# Reading an antibody interface with a HigA antitoxin

How can one binding surface suit both oily and charged side chains? This largely helical site sets them close together, and a binder that covers it must compensate for the water it displaces from polar groups. The target is a bacterial addiction module antidote protein of the HigA family, and the binder is an antibody Fv.

Target sequence: MHKPSHPGAILREDVLKPLDMTVTEFAKKLKISRQVLSGILNEKIGISPTMALKLAKALDTSAGSWLNMQIAYDLWQAKQTVNVDDVEVINKIKAA

Starting binder: VH: QVQLQESGPGLVKPSETLSLTCTVSGFSLRANALHWVRQAPGKGLEWLGVIRSSGTTTYNTPFTSRLTISVDTSKNQFSLKLSSVTAADTAVYYCARVYVFRLPHWGQGTLVTVSS VL: EIVLTQSPDFQSVTPKEKVTITCRASQSVFDWLHWYQQKPDQSPKLLIKHANRLESGIPSRFSGSGSGTDFTLTINSLEAEDAATYYCQQSYGSPLTFGQGTKLEIK

Co-folded model of the target and the binder:
Amino acid sequence: MHKPSHPGAILREDVLKPLDMTVTEFAKKLKISRQVLSGILNEKIGISPTMALKLAKALDTSAGSWLNMQIAYDLWQAKQTVNVDDVEVINKIKAA
Amino acid sequence: QVQLQESGPGLVKPSETLSLTCTVSGFSLRANALHWVRQAPGKGLEWLGVIRSSGTTTYNTPFTSRLTISVDTSKNQFSLKLSSVTAADTAVYYCARVYVFRLPHWGQGTLVTVSS
Amino acid sequence: EIVLTQSPDFQSVTPKEKVTITCRASQSVFDWLHWYQQKPDQSPKLLIKHANRLESGIPSRFSGSGSGTDFTLTINSLEAEDAATYYCQQSYGSPLTFGQGTKLEIK
Repeated sequence: MHKPSHPGAILREDVLKPLDMTVTEFAKKLKISRQVLSGILNEKIGISPTMALKLAKALDTSAGSWLNMQIAYDLWQAKQTVNVDDVEVINKIKAA
Repeated sequence: QVQLQESGPGLVKPSETLSLTCTVSGFSLRANALHWVRQAPGKGLEWLGVIRSSGTTTYNTPFTSRLTISVDTSKNQFSLKLSSVTAADTAVYYCARVYVFRLPHWGQGTLVTVSS
Repeated sequence: EIVLTQSPDFQSVTPKEKVTITCRASQSVFDWLHWYQQKPDQSPKLLIKHANRLESGIPSRFSGSGSGTDFTLTINSLEAEDAATYYCQQSYGSPLTFGQGTKLEIK
């Protein structure tokens, strides 16, 4: 599976740029600090449930859309560094 | 207010290059993503490709060898070129602006007929 | 690529009745599924975004439902002006794809 996009990249390239809106203007509309928004747009901060709700209202999307993109990105990232070979499958059979 | 209008020759000969323009207003041309979609007579919608604000393009797989999408900021225009056309390329061609992954703004479309 | 299959391909309908159109995706598109209406000789018009969110200016008789692979567009009290072809479109995977369309005609 190819690396999924961070939601911040999607927001930057497919939302802000087409709207011709500055980071400052968008942060004001979302009622968040410019620093938080910039962190998301630079892919340093993920989309929280609170942020997903704000984006959903502002952009007329579902909140789940943003969270699903974030989950896909996070899982891909974890797969690059997390080793689970030592985690055992839980298999418990009870006697009747 | 966003406005899009396709234009180009209505008739193109087989084996030649189909060339269309999409004239846009109501938004910044350079910082935009624009999709091209076509519809053969009596058929469904077929996505051709997109040019993103980063300048990158993505083409639908059947068209990767024949399709070029570009932008001319001095003319507020997006362009489509489809080489080596056949009768199967006869269609109404639309340009559409994406907004948050959906296509709320479409041009009126322009019919291109491929015929000798 | 993600294939969208609509059902039915065609339906002859009576005004004021409830109409249901389905769209099935070949793999999960979550709720990144949108519905368009196209009347003869017109460009497509966005009706429903993200599976179930009505676009501004669209009559409330239109609604959408579903997630994952199975989606439904519903017209609760059909009006004569609703005779058109309806398309679903997914935006989760590249390339962007449309369903083959469902044509509604008035009896």

All structures and binding effects here are predicted by computation, and none is measured in a laboratory. Binder residues are marked VH or VL and numbered sequentially along each chain, while unmarked residues belong to the target. Each variant is compared with the baseline, the best design so far.

## The edge around Asp60 and the neighbouring helix

Q: Can I make VH Ala33 to Lys and VL Arg53 to Ser without losing binding?

A: No, predicted binding drops. VL Arg53 has a salt bridge to Asp60 and hydrogen bonds to the backbone of Asp60 and Thr61, while VH Ala33 grazes Pro18. Serine cannot supply that charge, and lysine may crowd the proline, but the variant has no reliable pose and either mutation could be responsible.

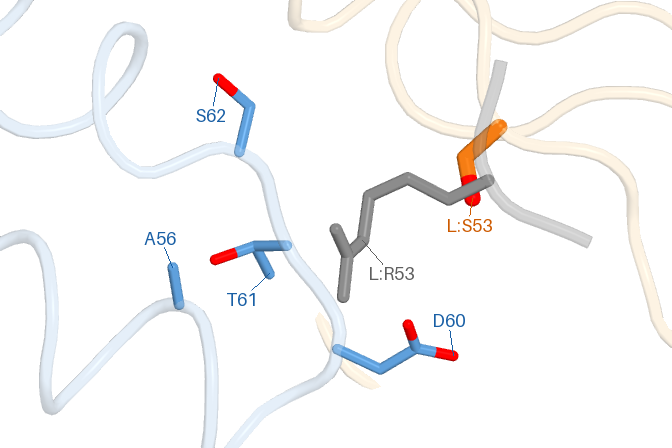
VL Arg53 to Ser near Asp60 and Thr61, with the old side chain gray, the new one orange and target residues blue. Dashes in these pictures mark polar contacts in a single prediction; some don't hold up in repeat predictions, and the text doesn't count them.

Q: What would you anticipate from VH Arg102 to Ser with VL Phe30 to Leu?

A: A predicted decline. In the baseline, VH Arg102 hydrogen-bonds to the backbone of Leu59 and Asp60, and VL Phe30 rests against Asn68. The new placement is uncertain, so losing the arginine's reach and losing the flat ring both remain possible causes.

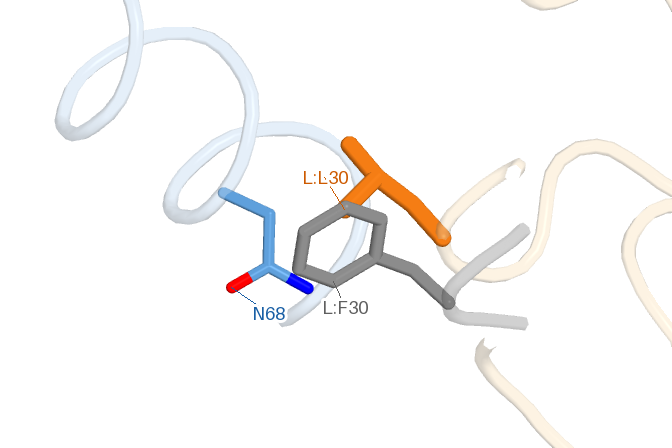
VL Phe30 to Leu beside Asn68.

Q: Would a variant with VH Val100 to Asn, VL Asp31 to His and VL Arg53 to Leu be preferred over the baseline?

A: No, the baseline is predicted to bind better. There, VH Val100 brushes Val15 and Leu59, VL Asp31 hydrogen-bonds to Ser62 and Ser65, and VL Arg53 pairs with Asp60. All three change chemical character, and no dependable structure shows which matters most.

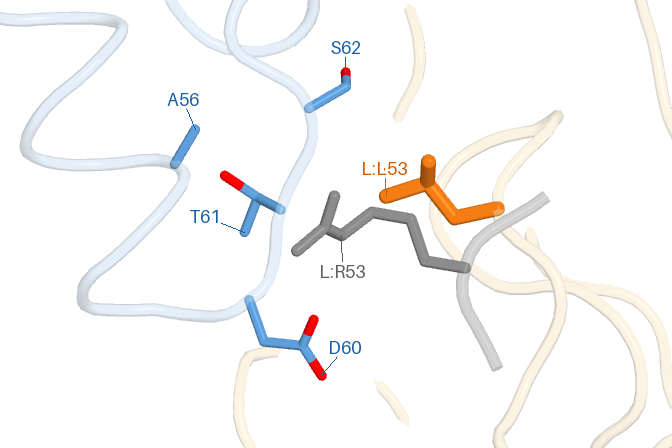
VL Arg53 to Leu near Asp60, Thr61 and Ser62.

Q: After VL Asp31 to Leu and VL Arg53 to Glu, how well does the antibody bind?

A: Less well, by prediction. A leucine side chain cannot hydrogen-bond to the target serines, and glutamate may repel Asp60. The pose is unresolved, so both explanations are inferences. The starting design remains the baseline.

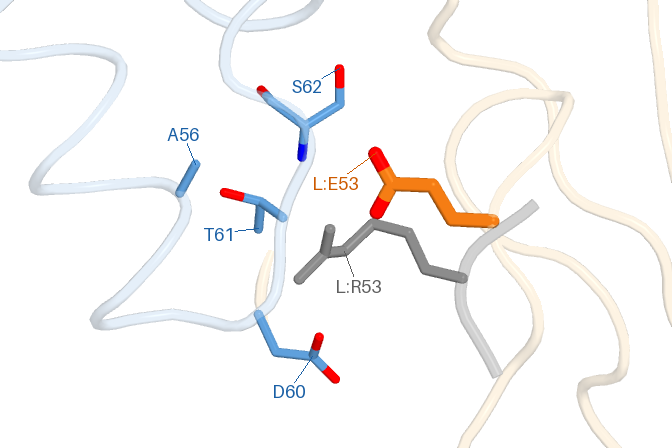
VL Arg53 to Glu near Asp60 and Thr61.

## Pro18 and the surface around Trp66

Q: Can I make VH Arg52 to Tyr without giving up binding?

A: Yes, binding is expected to improve. The arginine has no consistent target partner, whereas tyrosine lies against Pro18, plausibly because aromatic faces suit proline rings. Elsewhere, VH Phe101 gains contact with Val15 and Thr61, and VL Phe30 with Met69. This variant becomes the baseline.

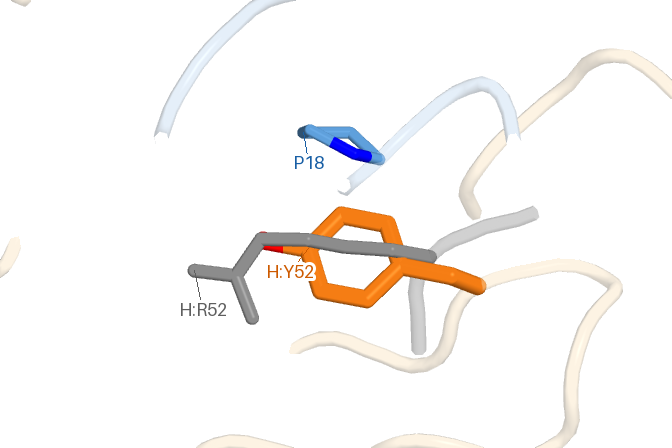
VH Arg52 to Tyr beside Pro18, with the old binder laid onto the new pose.

Q: If you tried VH Phe101 to Glu, what outcome would you anticipate?

A: A large predicted decline. The phenyl ring nestles among Ile10, Asp14, Val15, Thr61 and Trp66. The variant cannot be placed reliably, but burying a negative charge in these mostly nonpolar surroundings, next to Asp14, is probably costly.

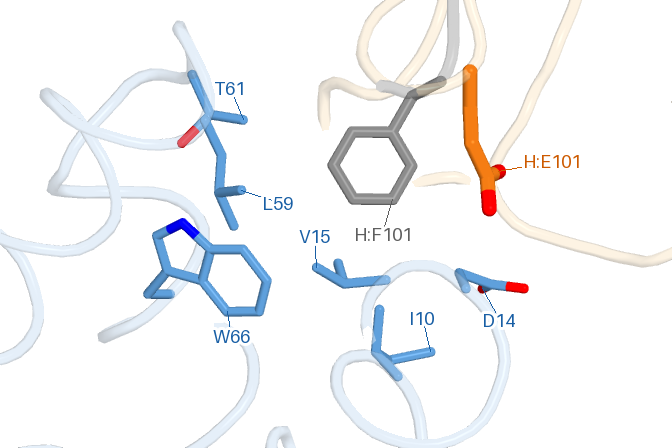
VH Phe101 to Glu among Ile10, Asp14, Val15 and Trp66, with the variant laid onto the earlier pose.

Q: Would VL Phe30 to Met be preferred over the baseline?

A: No, the baseline binds far better in the prediction. Its ring spans Asn68, Met69 and Ala72. Methionine is also hydrophobic, which suggests that a rigid, flat shape matters here, though no trustworthy pose confirms it.

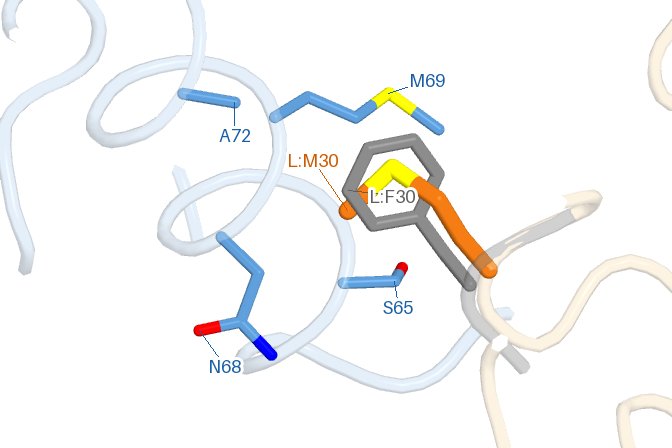
VL Phe30 to Met near Asn68, Met69 and Ala72, with the variant laid onto the earlier pose.

Q: After VH Phe101 to Tyr, how well does the antibody bind?

A: Far less well, by prediction. Tyrosine adds only a hydroxyl to the ring held among Ile10, Val15 and Trp66. Its placement is uncertain, but together with the glutamate result it suggests a snug pocket that tolerates polar groups poorly.

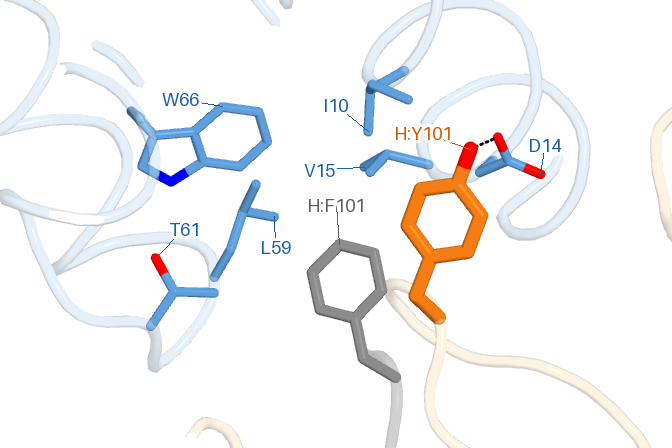
VH Phe101 to Tyr among Ile10, Val15, Leu59 and Trp66.

Q: Can I make VL Trp32 to Phe without losing binding?

A: Yes, predicted binding improves. Tryptophan touches Ile10, Ser65, Trp66 and Met69 and hydrogen-bonds to Ser65, whereas phenylalanine keeps only Trp66 and Met69. However, VL Asp31 picks up a hydrogen bond to Ser65 and VL Tyr92 reaches Ile10, so the smaller ring may let its neighbours settle. The mutation is carried forward.

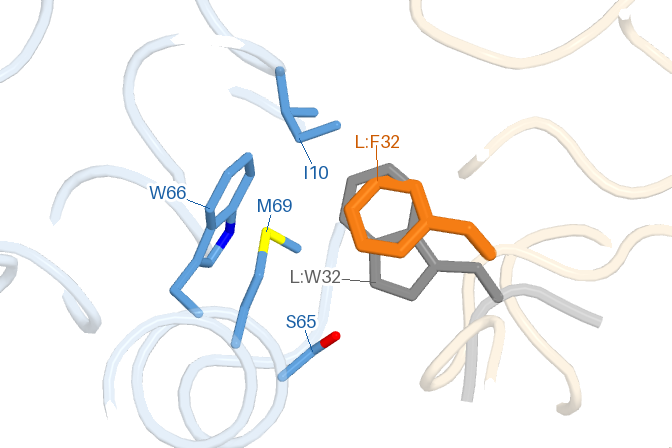
VL Trp32 to Phe beside Ile10, Ser65, Trp66 and Met69.

Q: What would you anticipate from VH Tyr52 to Phe?

A: A decline in predicted binding. In the current baseline, tyrosine meets both Lys17 and Pro18, but phenylalanine retains only Pro18. The hydroxyl may extend or orient the side chain toward Lys17, and tyrosine stays.

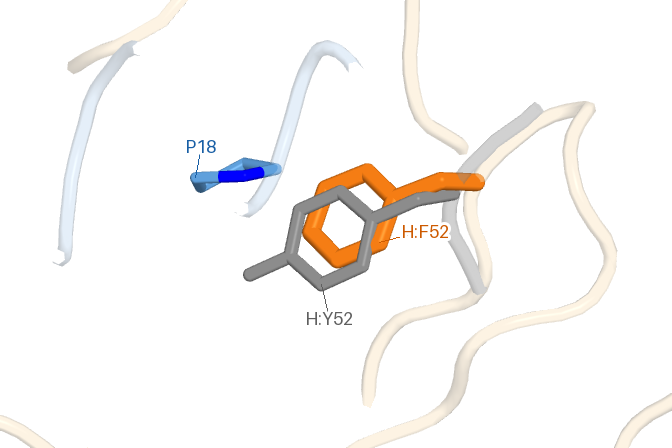
VH Tyr52 to Phe beside Pro18, with the old binder laid onto the new pose.

Q: Would a variant with VL Phe30 to Tyr, VL His50 to Leu and VL Tyr92 to Thr be preferred?

A: No, the baseline is expected to bind far better. Its VL Phe30 covers Asn68, Met69 and Ala72, and VL His50 touches Thr61. VL Tyr92 hydrogen-bonds to the Ser5 backbone while leaning on Ile10 and Met69. Threonine is probably too short to do likewise, but the pose is unsettled and the three effects cannot be separated.

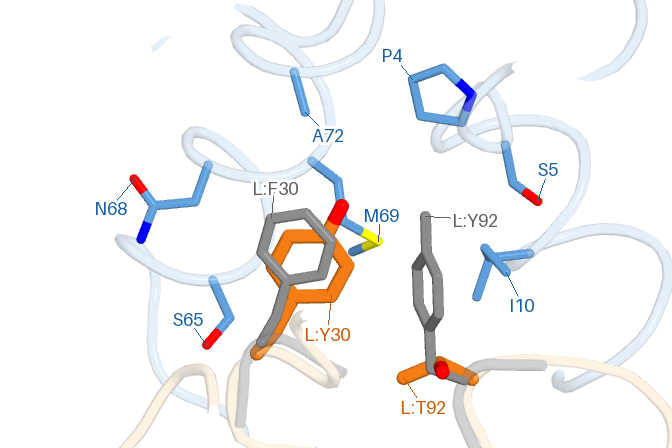
VL Phe30 to Tyr and VL Tyr92 to Thr near Ser5, Ile10, Asn68 and Met69.

## The VH loops and the stretch from Glu13 to Asp20

Q: After VH Val98 to Arg, how well does the antibody bind?

A: About as well as before, by prediction. Valine only skims Pro18, while arginine forms a salt bridge with Asp14. Meanwhile VH Val100 loses its contact with Leu59, which may offset the gain. The baseline is unchanged.

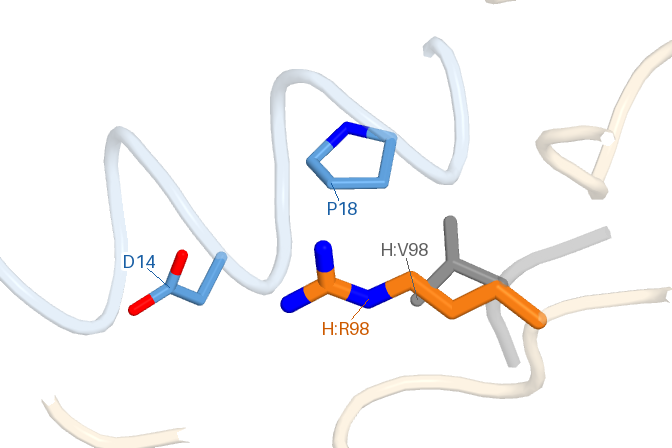
VH Val98 to Arg near Asp14 and Pro18.

Q: Can I make VH Ala31 to Gly and VH Val100 to Leu without sacrificing binding?

A: Yes, modelled binding improves, and both mutations join the baseline. The contacts do not explain why: VH residue 31 still grazes Pro18, Leu19 and Asp20, and VH residue 100 sits against Leu59 before and after. Leucine may fill that space better, but neither mutation is tested alone.

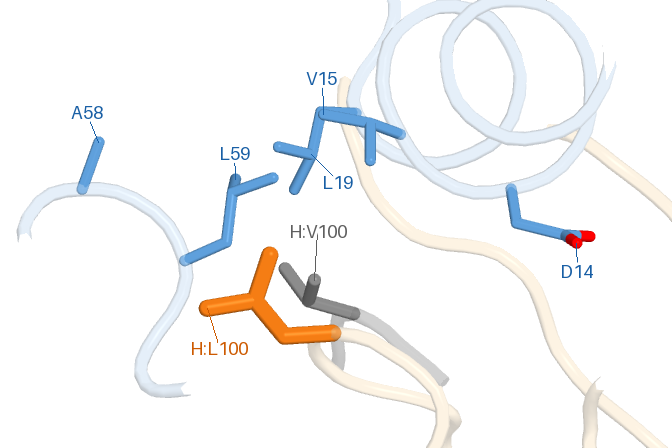
VH Val100 to Leu near Val15, Leu19 and Leu59.

Q: If you tried VH Ala33 to Leu, what would you anticipate?

A: A predicted decline. Both side chains touch Pro18, and VH Arg30 even gains contact with Asp20, so the contacts offer no clear cause. Space may be limited here, which would also fit the earlier variant carrying lysine at this position.

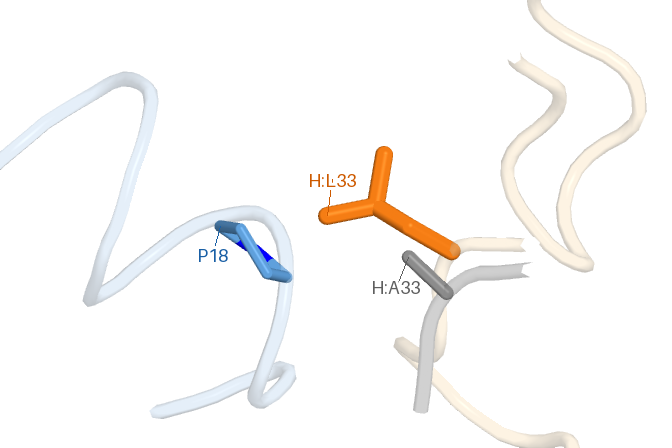
VH Ala33 to Leu beside Pro18.

Q: Would a variant with VH Arg30 to Lys, VH Thr58 to Lys and VH Val98 to Arg be preferred over the baseline?

A: Yes, it is predicted to bind better, and it becomes the baseline. VH Lys30 preserves the salt bridge to Asp20. At positions that lacked steady partners, VH Lys58 pairs with Glu13, and VH Arg98 pairs with Asp14, hydrogen-bonds to its backbone and lies against Pro18.

In exchange, VH Asn32 loses its backbone hydrogen bond with Pro18, VH Ala33 its contact with Pro18, and VL Asp31 its hydrogen bond to Ser65. Since VH Arg98 alone makes little difference in an earlier baseline, the gain may come from broader charge matching, with no single mutation earning the credit.

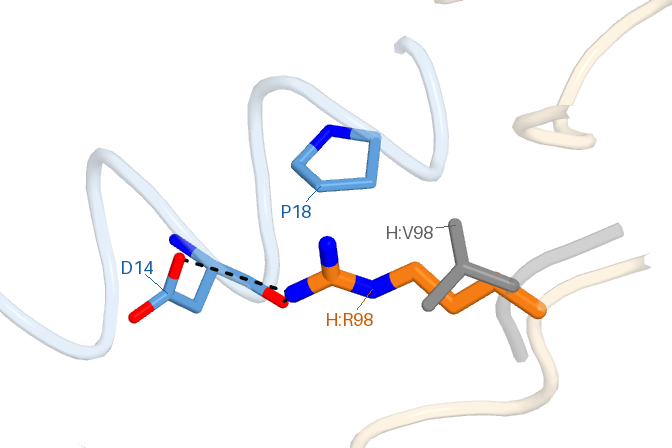
VH Val98 to Arg beside Asp14 and Pro18.

Q: After VH Lys30 to Arg, VH Lys58 to Ser and VH Arg102 to Pro, how well does the antibody bind?

A: Less well, by prediction. The Asp20 salt bridge survives, but serine gives up Glu13, and proline gives up the salt bridge and backbone hydrogen bond to Asp60. VH Arg98 also loses Pro18 and the Asp14 backbone, and VH Phe101 loses Val15. Lost charge pairs and a loop reshaped by proline could both contribute.

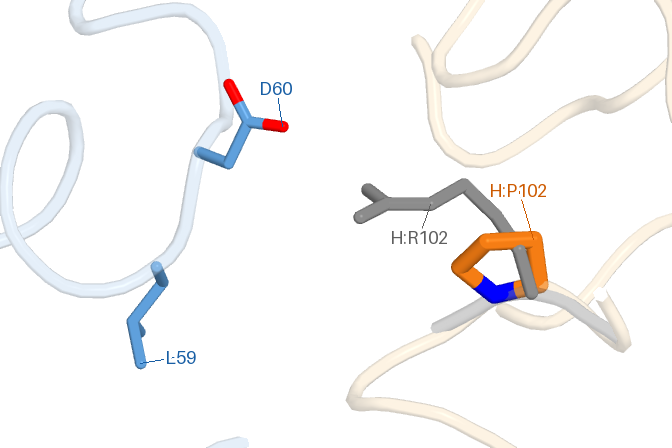
VH Arg102 to Pro near Leu59 and Asp60.

## The whole interface

The best design overall carries VH Lys30, Gly31, Tyr52, Lys58, Arg98 and Leu100, together with VL Phe32. It is predicted to bind far better than the start, and its interface is modelled with confidence.

Final binder: VH: QVQLQESGPGLVKPSETLSLTCTVSGFSLKGNALHWVRQAPGKGLEWLGVIYSSGTTKYNTPFTSRLTISVDTSKNQFSLKLSSVTAADTAVYYCARRYLFRLPHWGQGTLVTVSS VL: EIVLTQSPDFQSVTPKEKVTITCRASQSVFDFLHWYQQKPDQSPKLLIKHANRLESGIPSRFSGSGSGTDFTLTINSLEAEDAATYYCQQSYGSPLTFGQGTKLEIK

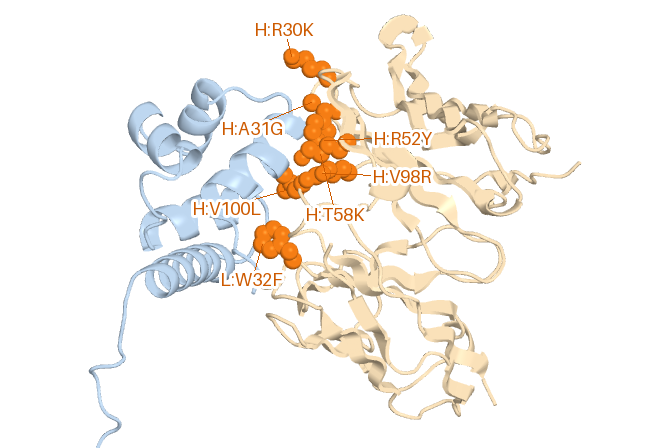
The final complex, with the target pale blue, the binder pale orange and side chains that differ from the start as orange spheres.

The predictions favor a closely fitted nonpolar centre. Phenylalanine suits VH 101 among Ile10, Val15 and Trp66, VL 30 over Asn68, Met69 and Ala72, and VL 32 against Trp66 and Met69. Tyrosine suits VH 52 beside Lys17 and Pro18. VH Leu100 and VL Tyr92 extend this surface, though their support comes from combined mutations.

Around that centre, they favor positive side chains facing the target's acids: VH 30 at Asp20, VH 58 at Glu13, VH 98 at Asp14, and VH 102, VL 49 and VL 53 at Asp60. The evidence supports this arrangement as a whole more than any single pair. VL Asp31 adds a hydrogen bond to Ser62.

They disfavor a charge or hydroxyl at VH 101, a flexible chain in place of the VL 30 ring, extra bulk at VH 33, removal of the VH Tyr52 hydroxyl, and combinations that take away the arginines facing Asp60.